# Substitutions in a nanobody against a clostridial thioredoxin

The target was thioredoxin from Clostridium sp.

Target sequence: MIKVVNSNEFKSEIEKDIVLVDFFAEWCGPCKILSSVLDELQGEFEDKVNIIKVNVDNSMDIAQQYNISNIPSLVILKKGKEVQRLIGFSPKQVIKENIDKHL

Starting nanobody, numbered sequentially along the chain: QVQLAETGGGLVQPGGARTLSCAASESISRFVLLGWYRQAPGKPRELVAEIWSDGRTNYGDSLKGRFTISRDNAANTVNLQMNNLAPEDTALYYCNAVELVNGPVDDYWGQGTQVTVSS

Computed backbone of the complex, before any changes:
């Protein structure tokens, strides 16, 4: 199960090498479809990629820090720094290809 | 072009019940996910109930089994039965439908119907 993090947990989780951050809200239907895609990817990446979720309604500070204006949004962090983002729903293969670029 | 129209809102006394109905301009069988959401002034929008194409349902955490979502294929509607209503249930209630079409995931919202629970 992919962890939904609060602000304190977020700071700890992004210290890992590769982190994929899923910005979502409970009212976002496409976010729910993306969540299933990420569950599959978590199994395929194992420990190579740390996948976490941020609820923009509960953690508005994180959403504002990353200038999240659309959901779903995926942000790829490498050693705590943003290297890429995908705005809107993305299919599994697109997400995988964009993460692979940074491994 | 999918259109969703909510009906059934209005003024309700505490402890009362009400059924909201969402009529779709397209067959509801084409949607992977149908749901009801609500927003009170100054609050974020929140999940009330959702129903998946395979029949699975989920409800917002605070509803304590008072609300039931169902679909009616004959009427082409998704319905929300609300029981034991309280002032905190006052909100604008929205219907949402999600479909997978050739590539991107799209969703559609209705304009909402107001439910007001008096004191």
């Amino acid at each position: 199960m992919i962890k939904v993090v609060n602000s304190n947990e977020f700071k700890s989780e992004i210290e890992k090498d590769i982190v994929l951050v899923d910005f979502f809200a409970e009212w976002c239907g496409p976010c729910k479809i993306l969540s299933s895609v990420l569950d599959e990817l978590q199994g395929e990446f194992e420990d190579k990629v740390n996948i976490i979720k941020v609820n923009v309604d509960n953690s508005m500070d994180i959403a504002q820090q990353y200038n999240i204006s659309n959901i779903p949004s995926l942000v790829i962090l490498k050693k705590g720094k943003e290297v890429q983002r995908l705005i809107g729903f993305s299919p599994k293969q697109v997400i995988k290809e964009n993460i692979d670029k940074h491994l | 072009q999918v259109q969703l129209a909510e009906t059934g809102g209005g003024l309700v006394q505490p402890g009362g019940a009400r059924t909201l109905s969402c009529a779709a301009s397209e067959s509801i069988s084409r949607f992977v996910l149908l749901g009801w959401y609500r927003q009170a002034p100054g609050k974020p929008r929140e999940l009330v109930a959702e129903i998946w194409s395979d029949g699975r349902t989920n409800y917002g955490d605070s509803l304590k089994g008072r609300f039931t979502i169902s679909r009616d294929n004959a009427a082409n509607t998704v319905n929300l039965q609300m029981n034991n209503l309280a002032p905190e249930d006052t909100a604008l209630y929205y219907c949402n439908a999600v479909e997978l079409v050739n590539g991107p995931v799209d969703d559609y919202w209705g304009q909402g119907t107001q439910v007001t629970v008096s004191s």

Every complex described here was modelled, and every binding outcome was computed from those models rather than measured.

Candidate 1. With L33I, in the binder's CDR1, predicted engagement of the target waned relative to the starting design, our initial reference. The leucine had only grazed the target's G29 and K32, and with isoleucine the binder could not be placed reliably. Such light contacts hardly explained the loss, though branching next to the backbone may have suited the loop poorly. We kept the leucine.

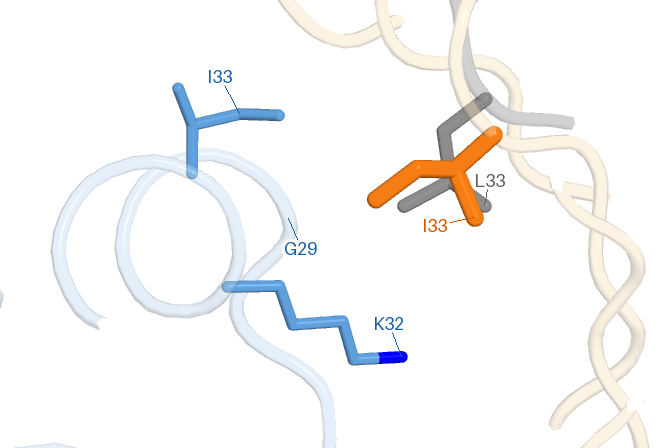
L33I near the target's G29, K32 and I33, with the old side chain in gray, the new one in orange and target residues in blue. The close-ups each come from a single predicted structure, whose polar contacts are dashed; the text follows the consensus of the predictions, so the two can differ.

Candidate 2. The computed effect of L100Y+P104I on binding, judged against the reference, was a large improvement. Both positions lay in CDR3. Where L100 had just brushed the target's I33, Y100 packed against both I33 and F89, while position 104 made no lasting contact before or after. An aromatic ring covering this hydrophobic patch was a plausible cause, but losing the proline could also have reshaped the loop, so neither substitution could take the credit alone. The pair went forward as the new reference.

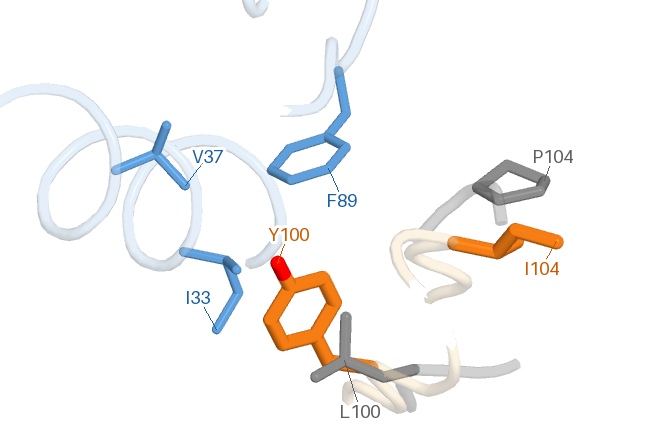
L100Y+P104I, shown with the target's I33, V37 and F89.

Candidate 3. On this prediction, V105F would make binding much weaker. The valine, also in CDR3, had nestled against the target's P30, I33 and F89, and the phenylalanine variant gave no trustworthy complex. The likely reading was that a small hydrophobic side chain fitted among those residues and a ring was too bulky. The reference stood.

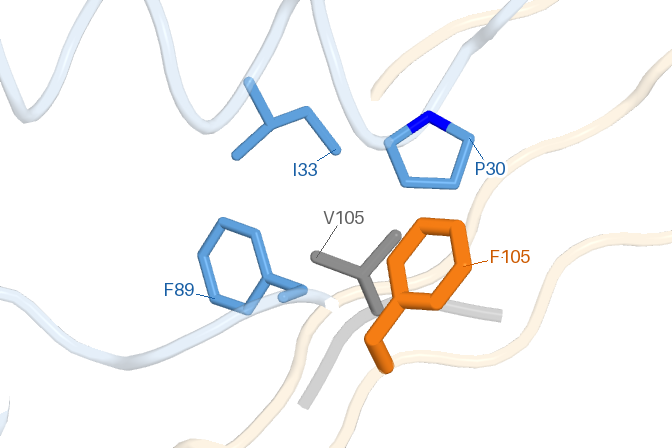
V105F beside the target's P30, I33 and F89.

Candidate 4. L33F came out as a downgrade to predicted binding. In the current reference, the binder's L33 rested against the target's K32. Phenylalanine kept that contact and reached G29 as well, but W52 in CDR2 lost its packing on the target's I33. The ring may have gained its contact at a neighbour's expense. Leucine, now favored over both a differently branched and a larger replacement, stayed.

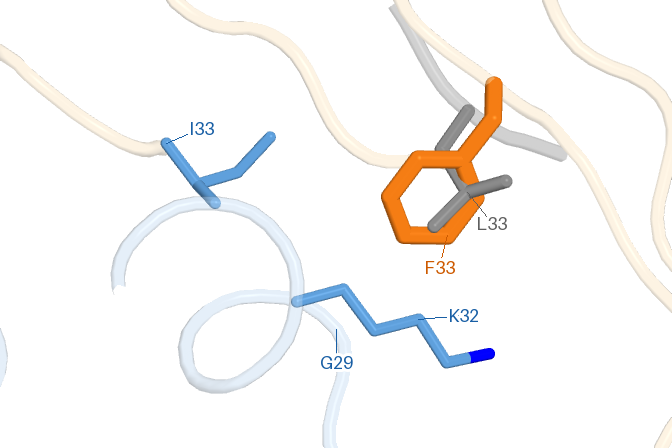
L33F with the target's G29, K32 and I33.

Candidate 5. Adding D107F to the binder was expected to make binding far weaker. This CDR3 aspartate had lain against the target's P30, and once it became phenylalanine the model found no dependable binding arrangement. Aromatic rings often stack well on proline, but here the added bulk, the lost charge or both apparently outweighed any such benefit. We left the substitution behind.

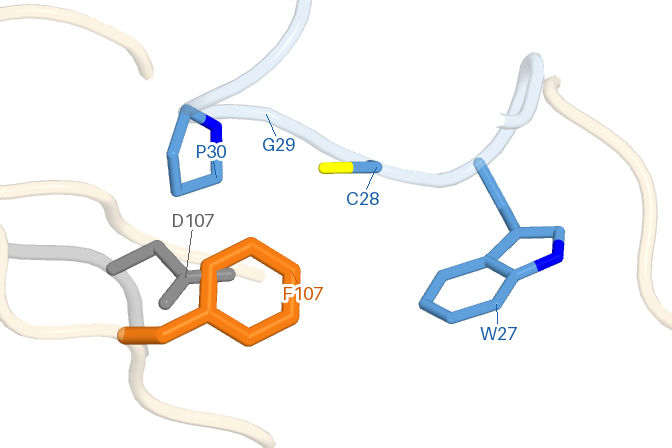
D107F next to the target's W27, C28, G29 and P30.

Candidate 6. Carrying E50P+V105L, the binder was predicted to bind the target much less readily. E50, in CDR2, had packed on the target's K32 and formed a salt bridge with it, while V105 had sat against P30, I33 and F89. The variant had no convincing pose. Proline removed the charge and could have distorted the strand, and leucine could have crowded the valine's site, so the blame could not be assigned. Neither substitution was kept.

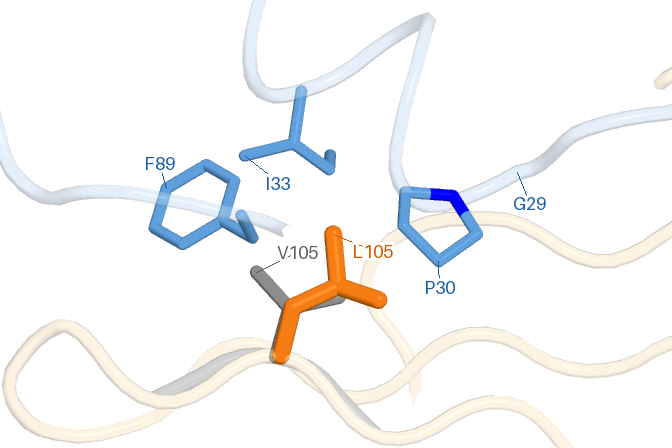
V105L, with the variant laid onto the earlier design's pose, near the target's G29, P30, I33 and F89.

Candidate 7. With D107M, modelled engagement of the target waned sharply. In place of the aspartate's contact with the target's P30, we again had a complex too uncertain to interpret. Methionine is flexible and has no ring, so aromatic rigidity alone could not account for both results at this position. A short, polar side chain seemed the better match, and D107 remained.

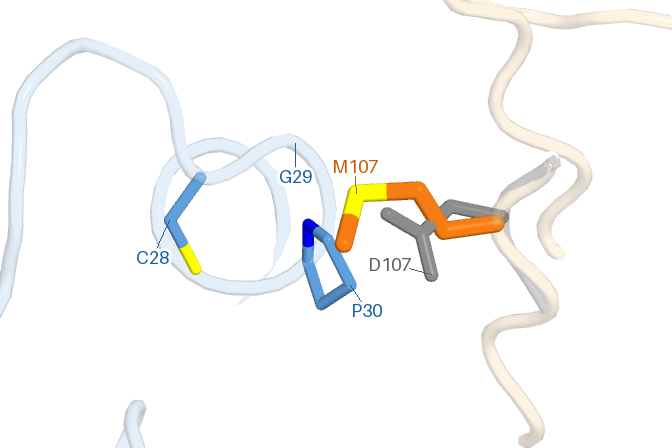
D107M, with the variant laid onto the earlier design's pose, near the target's C28, G29 and P30.

Candidate 8. Judged against the reference, the predicted effect of G103D on binding was an improvement. The CDR3 glycine had only skimmed the target's F89 and P91, whereas aspartate packed against P91. No salt bridge appeared, so the gain may have come from giving the proline a side chain to rest on, or from steadying a flexible loop. This candidate became the reference.

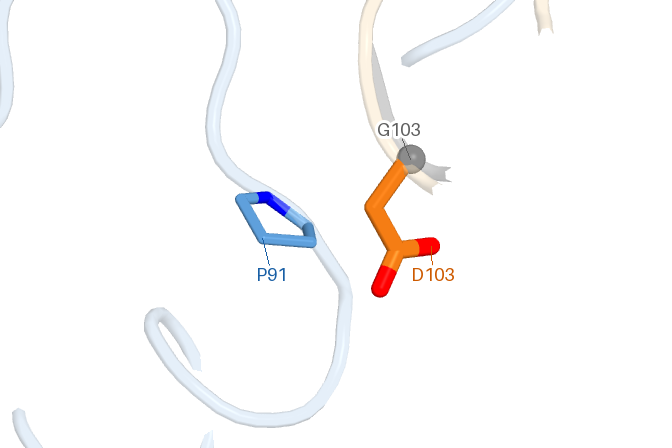
G103D beside the target's P91.

Candidate 9. According to the model, D106N would make binding essentially no different. Although it lay between the binder's V105 and D107, which both touched the target, position 106 had no persistent contact as either aspartate or asparagine. Its negative charge therefore seemed to contribute little, and the reference kept the aspartate.

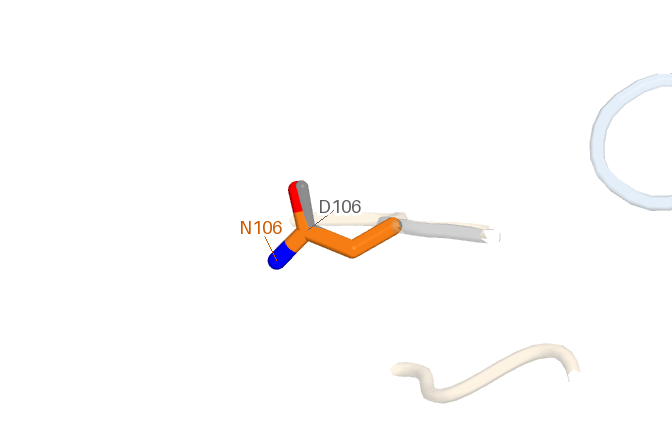
D106N, with no target residue close enough to be drawn.

Candidate 10. We could think of V101E as a roughly neutral substitution for predicted binding. Neither the valine nor the glutamate at this CDR3 position held a contact with the target. Trading a hydrophobic side chain for a charged one to so little effect suggested that it faced solvent. The substitution was not carried forward.

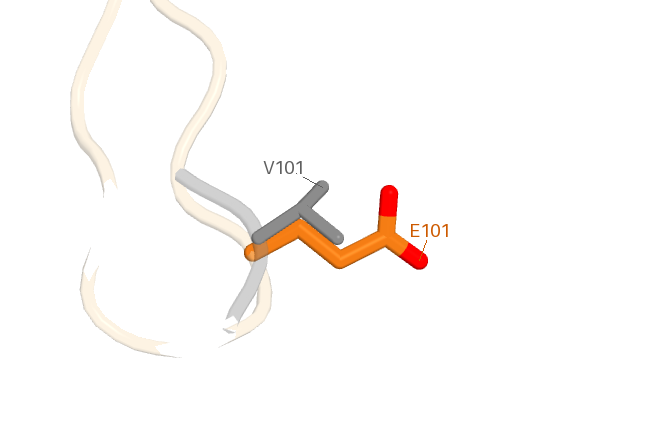
V101E, with no target residue near enough to appear.

Candidate 11. Introducing V105G was expected to leave binding about where it was. The valine's packing on the target's P30, I33 and F89 dwindled to a light touch on P30 and F89, but the binder's I104 now packed on P91. That new contact may have made up for the loss. Position 105 thus appeared to tolerate shrinking far better than enlargement to phenylalanine. With nothing gained, we retained the valine.

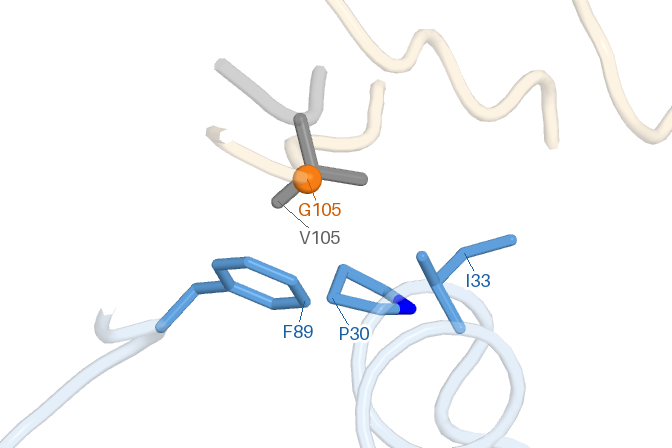
V105G with the target's P30, I33 and F89.

Candidate 12. Given N96G, the binder was predicted to bind the target more readily. Position 96, at the base of CDR3, had no stable target contact in either form, and the differences appeared elsewhere. The framework residue L47 came to pack on the target's E26. Meanwhile, the binder's Y37 lost its hydrogen bond to the target's K32, and E50 stopped packing on that lysine while keeping the salt bridge. Removing the side chain may have let the binder settle differently, though the contacts did not clearly explain the gain. This was our new reference.

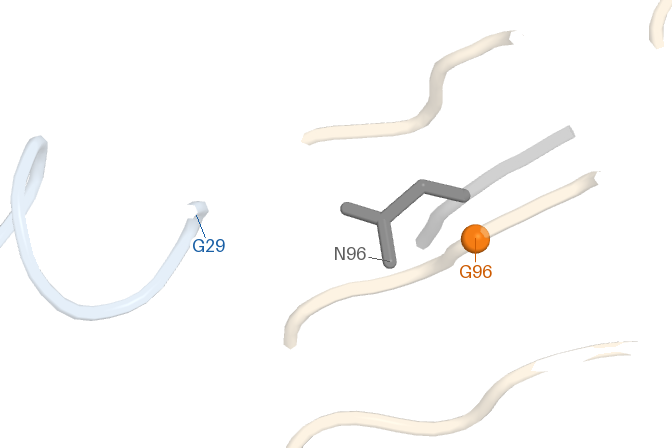
N96G, shown with the target's G29.

Candidate 13. With D54N, computed engagement of the target persisted more or less unchanged. This CDR2 position formed no regular contact with the target before or after. As at position 106, replacing an acid with its amide away from the contact surface seemed to matter little, and the reference was unaltered.

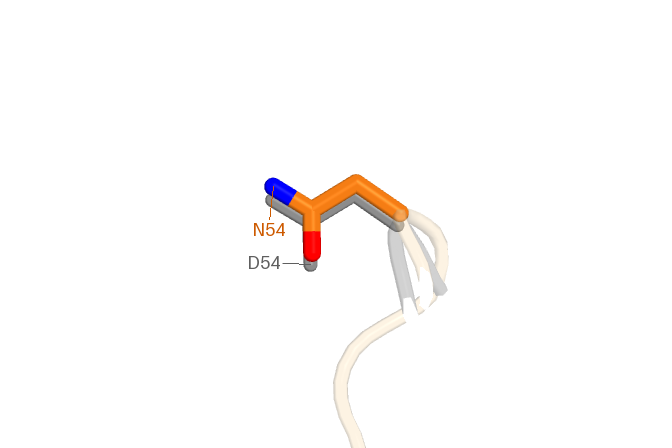
D54N, with no target residue within drawing range.

Candidate 14. The modelled effect of D103Y+V105Y on binding was a large reduction from the reference. D103 had packed on the target's P91, and V105 on P30, I33 and F89. With both turned to tyrosine, no credible pose emerged. Crowding at 105 would have fitted the earlier phenylalanine result, but the pair could not tell us whether tyrosine at 103 was harmful in itself. Both were set aside.

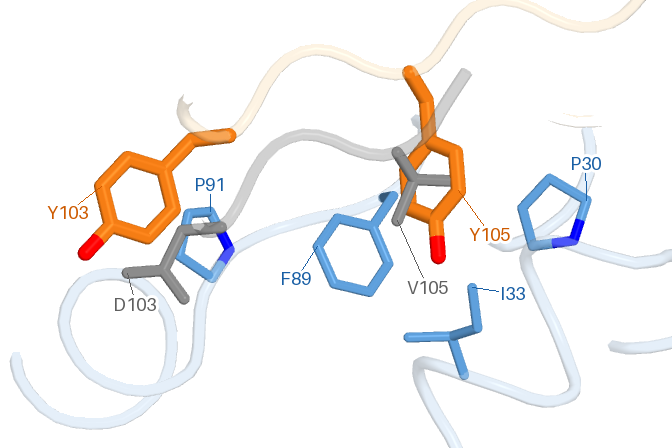
D103Y+V105Y among the target's P30, I33, F89 and P91.

Candidate 15. The prediction was that D107Y would make binding weaker. Where aspartate had packed on the target's P30, tyrosine packed on G29 and P30 and made a hydrogen bond to the backbone of W27. The binder's L33 also gained contact with G29. These additions did not explain the decline, and showed that more contacts need not mean a better design. The hydrogen bond might have made tyrosine less damaging than phenylalanine or methionine, although those were tried on an earlier reference. Aspartate stayed.

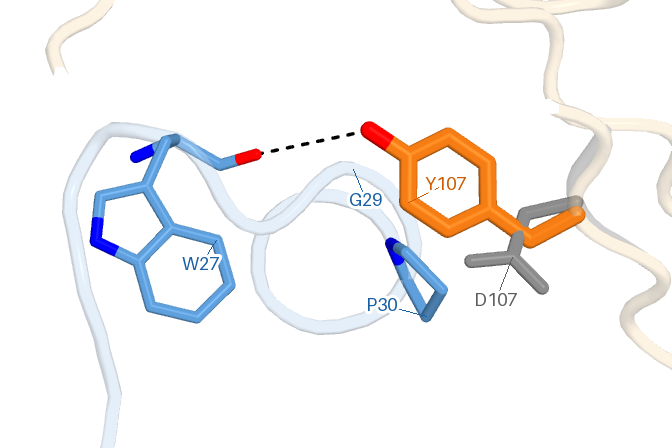
D107Y alongside the target's W27, G29 and P30.

Candidate 16. Y100F amounted to a neutral substitution for predicted binding. Phenylalanine packed on the target's I33 and F89 just as tyrosine had. The hydroxyl thus looked dispensable, and whatever this position contributed probably came from the ring lying on hydrophobic side chains. The reference kept its tyrosine.

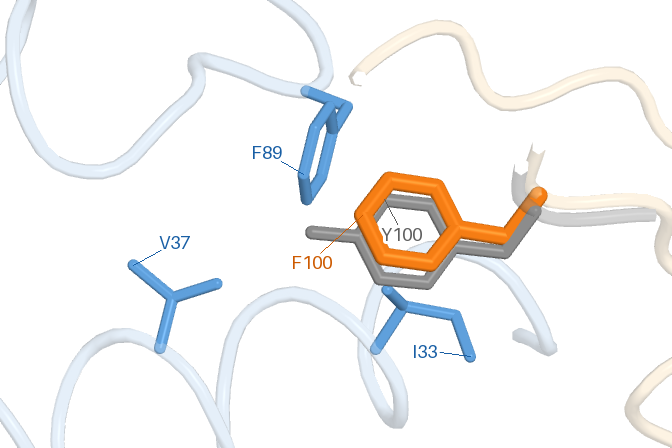
Y100F with the target's I33, V37 and F89.

Candidate 17. Putting D103E into the binder was expected to make no real difference to binding. The longer acid still packed on the target's P91. Elsewhere, the binder's E50 regained its packing on the target's K32 while the binder's L33 lost its own. Either acid apparently served at 103, so exact length seemed unimportant, and we stayed with aspartate.

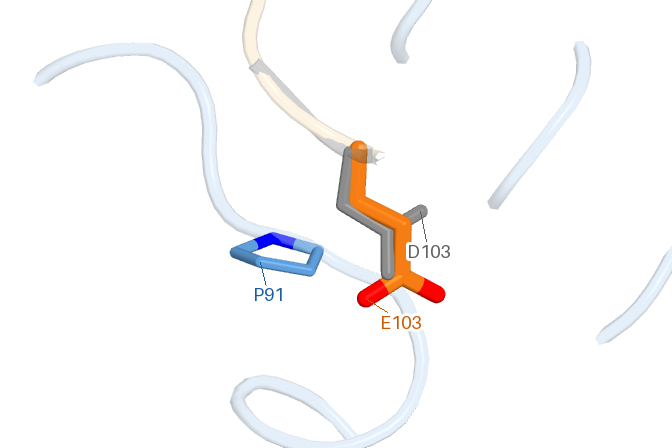
D103E next to the target's P91.

Candidate 18. Bearing W52F, the binder was predicted to bind the target much as before. The CDR2 tryptophan had packed on the target's K32 and I33, and the smaller ring reached only K32. However, the binder's V32 now met the target's I33, and the binder's L33 met G29. These CDR1 neighbours may have compensated for the lost surface. The substitution was not adopted.

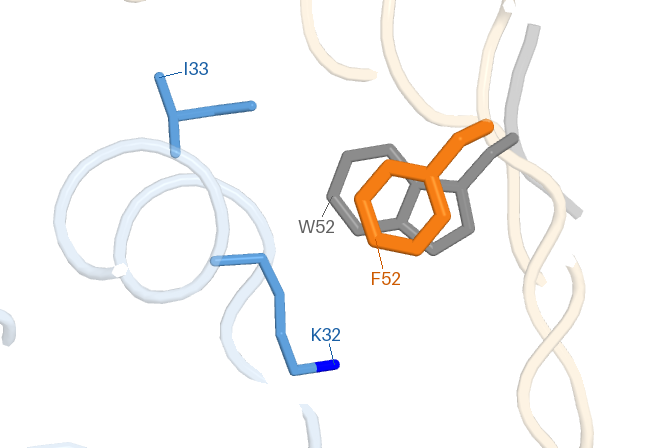
W52F beside the target's K32 and I33.

The best design overall was candidate 12, which carried N96G+L100Y+G103D+P104I. Its predicted binding was far better than that of the starting nanobody, and its interface was modelled with confidence.

Final sequence: QVQLAETGGGLVQPGGARTLSCAASESISRFVLLGWYRQAPGKPRELVAEIWSDGRTNYGDSLKGRFTISRDNAANTVNLQMNNLAPEDTALYYCGAVEYVNDIVDDYWGQGTQVTVSS

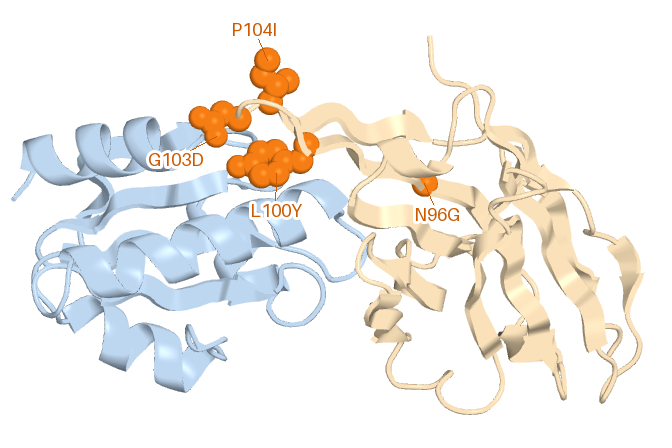
The whole final complex, with the target in pale blue, the binder in pale orange and the side chains that differ from the start as orange spheres.

So what did this target want from a binder? The predictions favored hydrophobic cover from CDR3 over the target's G29, P30, I33 and F89. The binder's V98 lay on G29 and I33, an aromatic ring at 100 lay on I33 and F89, and V105 fitted among P30, I33 and F89. Tyrosine and phenylalanine served equally at 100, though tyrosine's gain was seen only together with P104I. The models also favored either acid at 103 against P91, aspartate at 107 against P30, and glycine over asparagine at 96.

Outside CDR3, the favored design surrounded the target's K32 with the binder's E50 as a salt-bridge partner, leucine at 33 and an aromatic ring at 52. The framework residues Y37 and R45 packed on the target's W27, and L47 on E26, although these were never varied.

The predictions argued against bulk at binder position 105, large uncharged replacements at 107, and isoleucine or phenylalanine at 33. Proline at 50 and tyrosine at 103 remained suspect, having appeared only alongside a larger residue at 105. The substitutions tried at 54, 101 and 106, which made no lasting contact with the target, offered no predicted gain.